Fitting a nanobody to the thioester hydrolase YbgC

How does a binder cover greasy side chains when charged ones sit right beside them? That is the problem at this site on the acyl-CoA thioester hydrolase YbgC from Spirochaetota, where strands and loops mix valine, leucine, proline and phenylalanine with lysine and arginine. Burying nonpolar surface is usually favorable, while burying a polar group without a partner is costly.

Target sequence: MHIFPVRVYYSDTDCGGIVYHARYLDFAEHARTELLREIAQRHRFDGNQSAMLNLSKTGFVVKSITIDYRKPAKLDDLLEVRTTVTSMKRFSMTLTQQVFKDEDLIADLLVKVAAIHLDTLKPQPLGDDLQKAFLGG

Starting nanobody: QVQLQESGGGLVQPGGSLRLSCAASGSSISEYLAGWYRQAPGKQREPVAISQDYSPGIYAEPVKGRFTISRDNAQNKVYLQMNSLKPEDTAVYYCWLLNFDTGEESWGQGTQVTVSS

Computed backbone of the complex, before any changes:
Amino acid sequence: MHIFPVRVYYSDTDCGGIVYHARYLDFAEHARTELLREIAQRHRFDGNQSAMLNLSKTGFVVKSITIDYRKPAKLDDLLEVRTTVTSMKRFSMTLTQQVFKDEDLIADLLVKVAAIHLDTLKPQPLGDDLQKAFLGG
Amino acid sequence: QVQLQESGGGLVQPGGSLRLSCAASGSSISEYLAGWYRQAPGKQREPVAISQDYSPGIYAEPVKGRFTISRDNAQNKVYLQMNSLKPEDTAVYYCWLLNFDTGEESWGQGTQVTVSS
């Protein structure tokens, strides 16, 4: 499980003082980006240059998002986006992303992504090492 | 097996607009990643656009800001709105689906787009 902290700023709220619903999609996207960054850094540290080049050329296209809004969040709240890879396929994965304030579930996301090669936009199979990294996360 | 049929191609003047449509049959497109490719005479087939849910599509650099991909899962269709067309956009345009589970690609027959005075 990967944890990404998010502070709620004024620009994240509506005139009623609660987080505008679309902002949770951005919080979740930033969390996914940071997870990918951490995995890429791990592969670079291991000195596997071929795997680093493959990962740096791999993009994740969002096929679908389902979001359920449970509770509002407010200005200056400190949230956590908790990301878990719940299933893994050769070219795709499903993530559960939960936004928490302390122990309160604020929003719940189910995200399906496909891996593509950024230069060709062709399907990019996820190798065994990357699959282990995402599942081990 | 999903089958794809493109329509909406034709001859258009520079600066004009076209909307391509791709009708899918045999399977629901909701289980696929959807996109458009194109092939100009004598060139390799190249990506144009890939659709994303709740995010802007991913576009090849030459078409950014001019083309918009969309999909309608209920009608089982994928669309490409092409604005501010240029002669260099002349190509056969192909609808493309990727099966997330298998990596299998499905292609349409193509529709010709010609941008000329």

All structures and binding outcomes here come from a prediction model, not from measurement. Residues are numbered sequentially along each chain, without an antibody numbering scheme. Every replacement is in the binder, and each design is compared with the parent sequence, meaning the best one so far.

Q: In CDR3, Leu98 rests on target Pro123, and Gly103 grazes target Phe91 and Pro123. Is L98W/G103Y a good or bad idea for predicted binding?

A: A good idea: predicted affinity rises, and this becomes the parent sequence. Both new rings meet target Phe91, and Trp98 keeps the Pro123 contact. The added nonpolar burial probably outweighs binder Asp53 losing its hydrogen bonds to the target backbone, though neither replacement can take the credit alone.

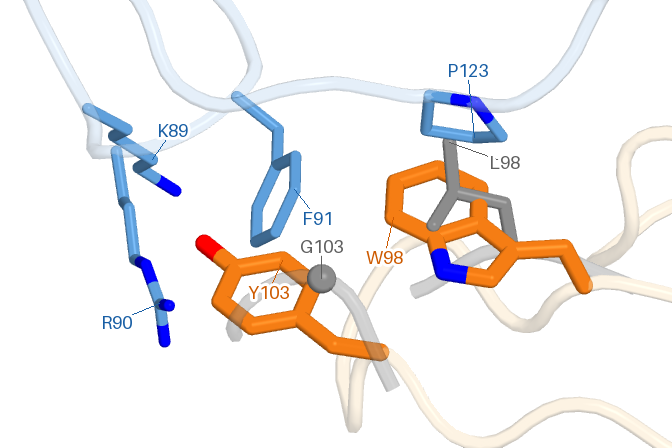
L98W/G103Y near target Phe91 and Pro123, with old side chains gray, new ones orange and target residues blue. Here and below, any dashes link polar atoms that lie close in one sampled model; the text counts only contacts that most of the models share.

Q: Binder Tyr103 lies against target Phe91. True or false: the Y103W design and the parent sequence are predicted to bind about equally?

A: False; predicted binding is far worse, and Tyr103 stays. The model cannot place the binder reliably, so no contacts explain the result. The larger ring may simply not fit.

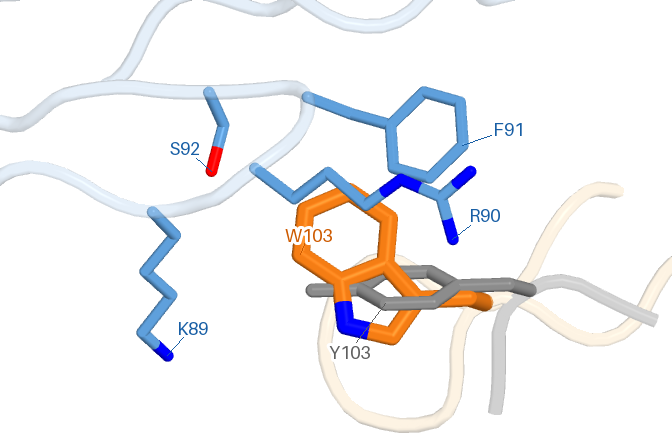
Y103W beside target Lys89, Arg90, Phe91 and Ser92.

Q: In CDR3, Trp96 touches target Lys122 and Pro123, while Tyr103 touches target Phe91. Is W96F/Y103Q predicted to strengthen or weaken binding?

A: Neither; predicted binding stays about the same, and the parent sequence stands. Phe96 has no lasting contact, Gln103 still meets target Phe91, and binder Asp53 regains its hydrogen bonds. Gains and losses may cancel.

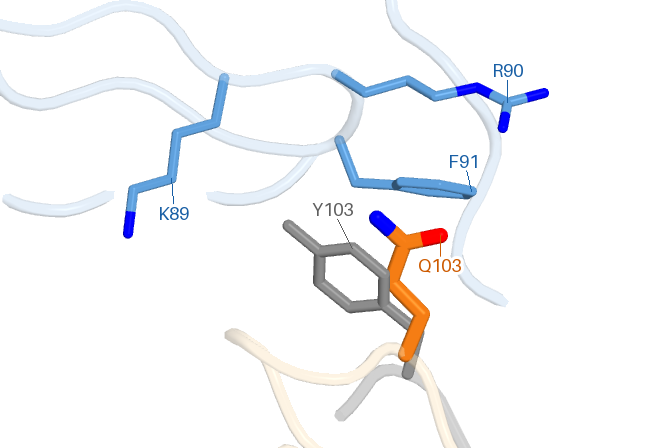
Y103Q beside target Lys89, Arg90 and Phe91.

Q: Leu33 in CDR1 contacts target Pro123, and Ile58 in CDR2 contacts target Leu121. If L33F/I58T were the only difference from the parent sequence, would modelled binding remain the same?

A: No, it would fall sharply in the model, so both replacements are dropped. No dependable bound arrangement emerges. Crowding at binder position 33 or lost nonpolar surface at 58 could be responsible.

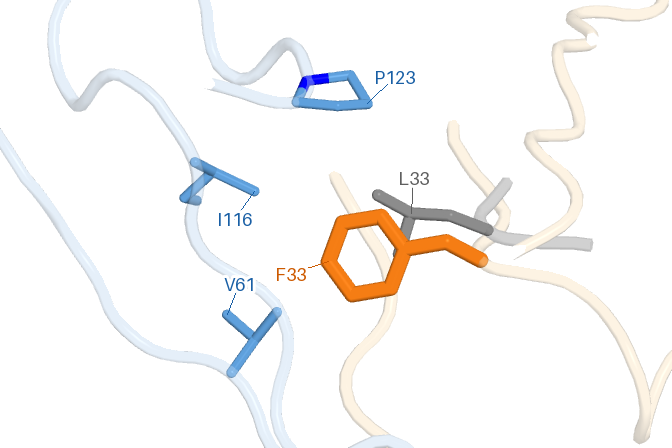
L33F near target Val61, Ile116 and Pro123.

Q: Binder Trp98 spans target Phe91 and Pro123, with binder Tyr103 also on Phe91. Is predicted binding worse or better with W98L/Y103L?

A: It is predicted to be worse, and the rings stay. Leu103 still touches target Phe91, but Leu98 reaches only target Pro123, which loses contact with binder Leu33 and Trp96. The leucines probably cover this patch less fully.

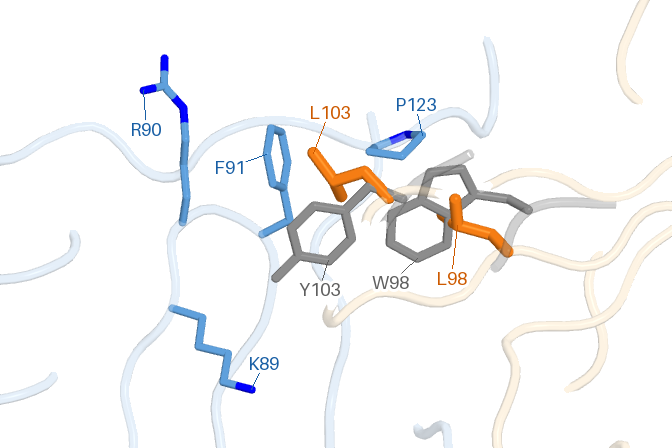
W98L/Y103L near target Lys89, Arg90, Phe91 and Pro123.

Q: Phe100 in CDR3 sits against target Lys63 and Ala114. How about F100W: good or bad idea for predicted binding?

A: Good idea; computed affinity rises, and Trp100 joins the parent sequence. It keeps both contacts and adds target Val61, Val62 and Val113, so the broader ring seems to cover the strands better. Binder Asp101 also gains a salt bridge to target Lys112, and binder Tyr103 reaches target Arg90.

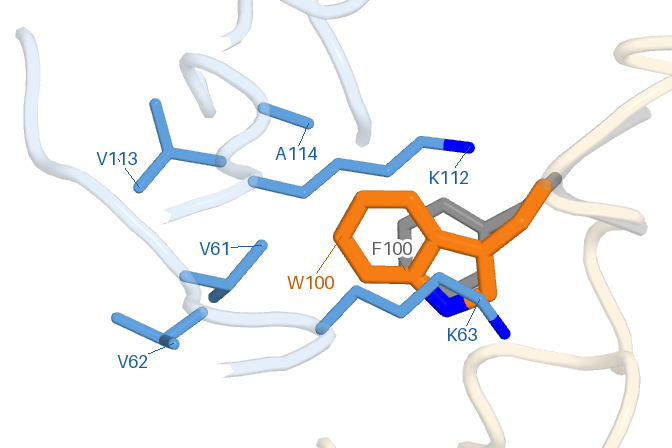
F100W among target Val61, Val62, Lys63, Val113 and Ala114.

Q: Gln52 in CDR2 touches target Val61, and binder Tyr103 lies along target Arg90 and Phe91. True or false: Q52L/Y103G leaves predicted binding about equal?

A: False; it is predicted to bind far worse and is discarded. Leu52 keeps target Val61, but Gly103 only skims target Phe91. Binder Tyr37 loses its hydrogen bond to the backbone of target Leu121, and binder Trp100 covers less of the strands. Either replacement could contribute.

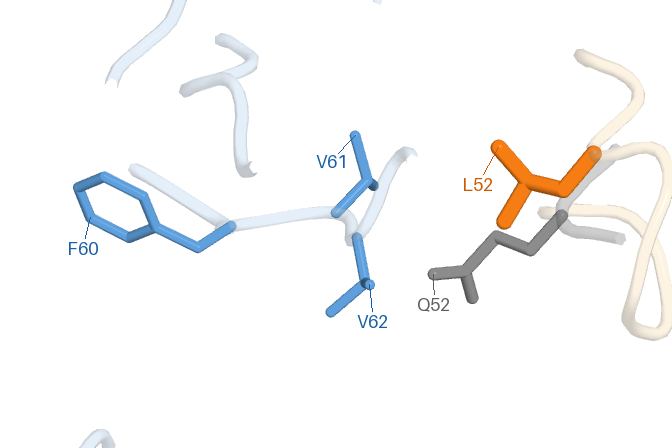
Q52L beside target Phe60, Val61 and Val62.

Q: Tyr59 in CDR2 brushes target Leu121, and Asp101 in CDR3 pairs with target Lys112. Is Y59F/D101S expected to strengthen or weaken binding?

A: Neither; expected binding holds about steady, and the parent sequence is kept. Phe59 remains peripheral and Ser101 finds no steady partner, suggesting that the lost salt bridge matters little.

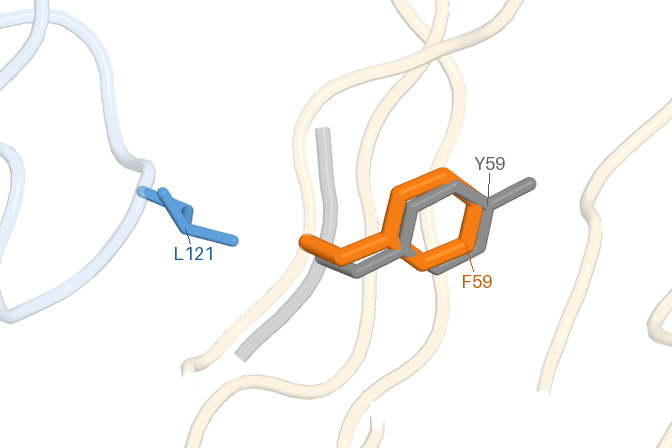
Y59F near target Leu121.

Q: Ile50 in CDR2 leans on target Leu121, while binder Trp100 covers target Val61 to Lys63, Val113 and Ala114. With only I50M/W100Y changed, would predicted binding remain the same?

A: No, predicted binding would drop greatly, so neither is kept. Met50 still meets target Leu121, but Tyr100 reaches only target Lys63 and Ala114. Reduced strand coverage is a likely cause, although the methionine may share the blame.

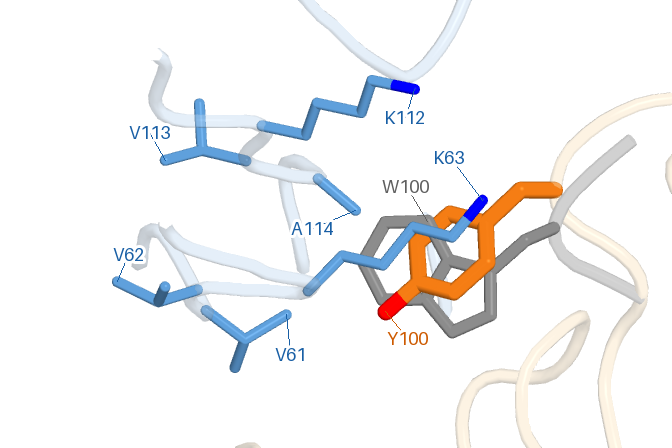
W100Y among target Val61, Val62, Lys63, Val113 and Ala114.

Q: Binder Tyr103 contacts target Arg90 and Phe91. Is modelled binding worse or better with Y103G alone?

A: Worse in the model, so Tyr103 remains. Glycine hardly reaches target Phe91 and other contacts are unchanged, which suggests that this loop rewards a side chain that engages it. The drop is smaller than with Q52L/Y103G, implying that Leu52 carries its own cost there.

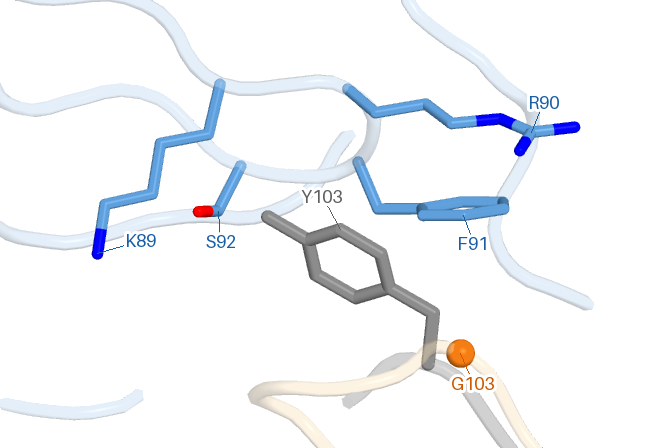
Y103G beside target Lys89, Arg90, Phe91 and Ser92.

Q: Binder Gln52 meets target Val61, and binder Tyr103 meets target Arg90 and Phe91. Is Q52D/Y103G a good or bad idea for predicted binding?

A: A bad idea; predicted binding drops, and the design is set aside. Asp52 keeps target Val61 and hydrogen-bonds to the backbone of target Val62, while Gly103 makes little contact. The outcome resembles Y103G alone, so binder position 52 appears to tolerate polar aspartate better than leucine.

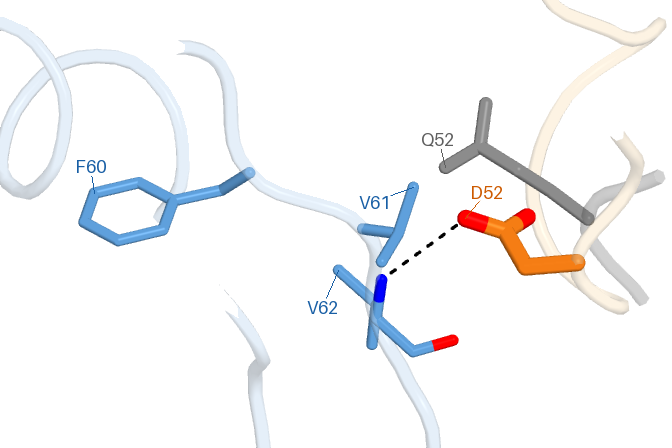
Q52D beside target Phe60, Val61 and Val62.

Q: Tyr54 in CDR2 has no stable target contact, and binder Tyr103 rests on target Arg90 and Phe91. True or false: Y54H/Y103E and the parent sequence are predicted to bind about equally?

A: False; the design is predicted to bind better and becomes the parent sequence. Glu103 lies against target Lys89 and Phe91, and hydrogen-bonds to the backbone of target Arg90, Phe91 and Ser92 and to the Ser92 side chain. Binder Asp101 gains a salt bridge with target Lys89. A carboxylate cradled by this loop is a plausible explanation, though His54, still without a steady contact, could help indirectly.

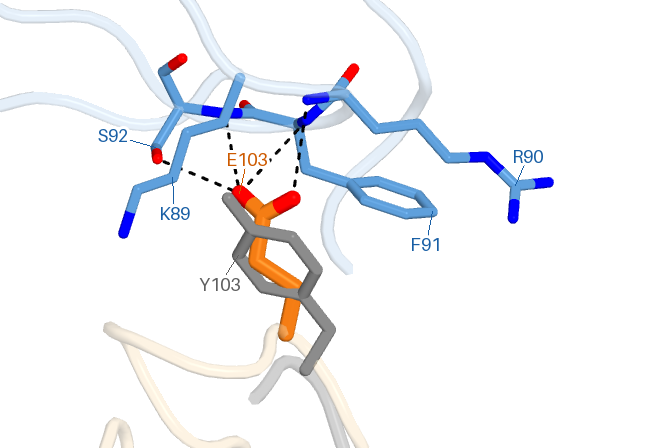
Y103E beside target Lys89, Arg90, Phe91 and Ser92.

Q: Ser30 in CDR1 grazes target Lys63, and Glu105 in CDR3 forms a salt bridge with target Lys122. Is S30L/E105K predicted to strengthen or weaken binding?

A: It is predicted to weaken it, and neither replacement carries forward. Leu30 makes a backbone hydrogen bond to target Lys63, but Lys105 puts a positive charge near target Lys122. Trading attraction for repulsion is the likelier cause, though it is not tested alone.

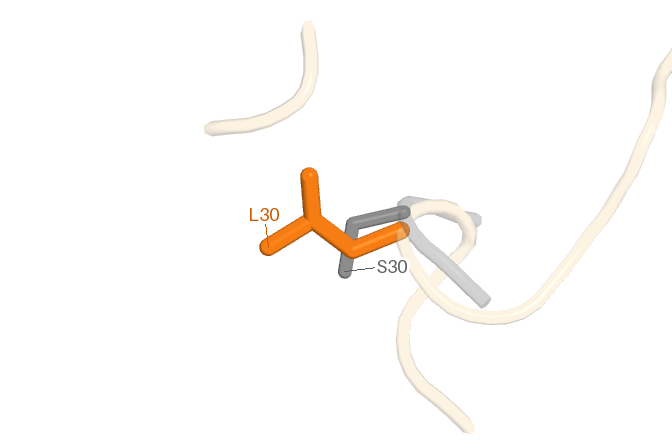
S30L, with no target residue close enough to be drawn.

Q: Glu31 in CDR1 only just reaches target Lys63. If E31D were the only difference, would computed binding remain the same?

A: Yes, computed binding would be about the same, and Glu31 stays. Asp31 makes the same glancing contact, so shortening this peripheral acid probably matters little.

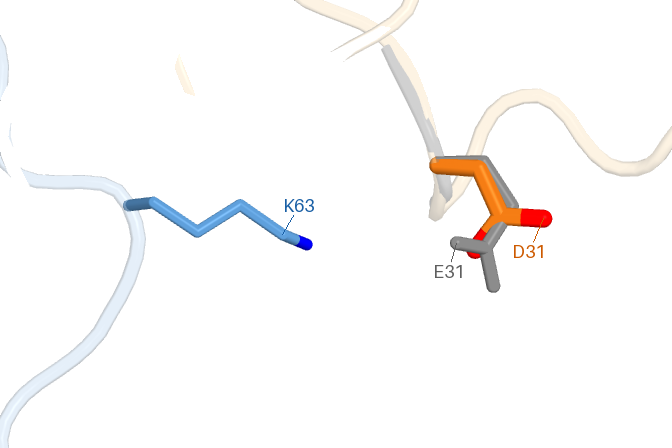
E31D near target Lys63.

Q: Binder Glu103 nestles against target Lys89 and Phe91, with hydrogen bonds along target Arg90 to Ser92. Is predicted binding worse or better with E103G?

A: Far worse by prediction, so Glu103 is retained. Glycine loses those hydrogen bonds and merely brushes target Phe91, while binder Tyr37 loses its bond to target Leu121. This single replacement supports the glutamate's role as an anchor.

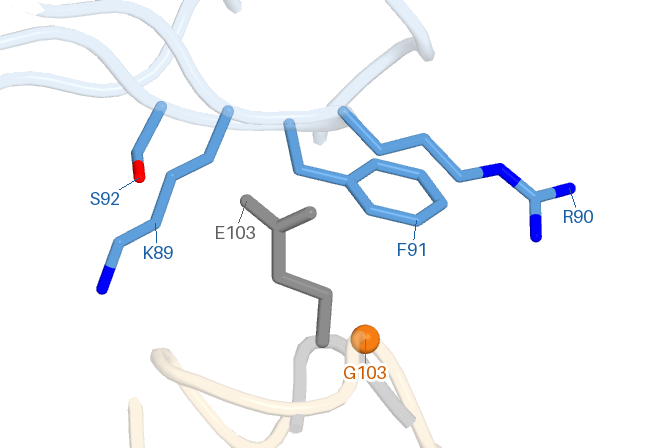
E103G beside target Lys89, Arg90, Phe91 and Ser92.

The best design overall carries Y54H/L98W/F100W/G103E relative to the start. It is predicted to bind far better than the starting nanobody, with moderate confidence in the modelled interface.

Final sequence: QVQLQESGGGLVQPGGSLRLSCAASGSSISEYLAGWYRQAPGKQREPVAISQDHSPGIYAEPVKGRFTISRDNAQNKVYLQMNSLKPEDTAVYYCWLWNWDTEEESWGQGTQVTVSS

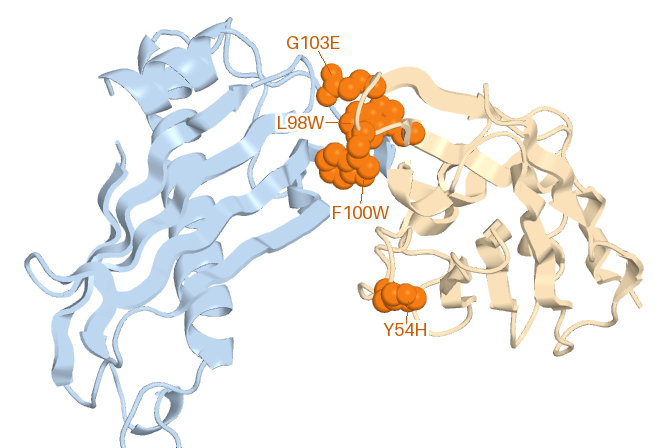
The whole final complex, with the target pale blue, the binder pale orange and the side chains of Y54H/L98W/F100W/G103E as orange spheres.

The predictions favor an interface led by CDR3: tryptophan at binder position 100 across the target strands around Val61 and Ala114, and glutamate at 103 to hydrogen-bond with target Arg90 to Ser92. With evidence only from paired replacements, they also favor a large aromatic at 98 over target Phe91 and Pro123, an acid at 105 facing target Lys122, and a polar residue at 52. Binder Tyr37, Pro47 and Ile50 complete the interface around target Leu121.

The predictions argue against glycine or tryptophan at binder position 103 and against the L33F/I58T pair. Less certainly, they disfavor tyrosine at 100, leucine at 52 or 98, and a positive charge at 105.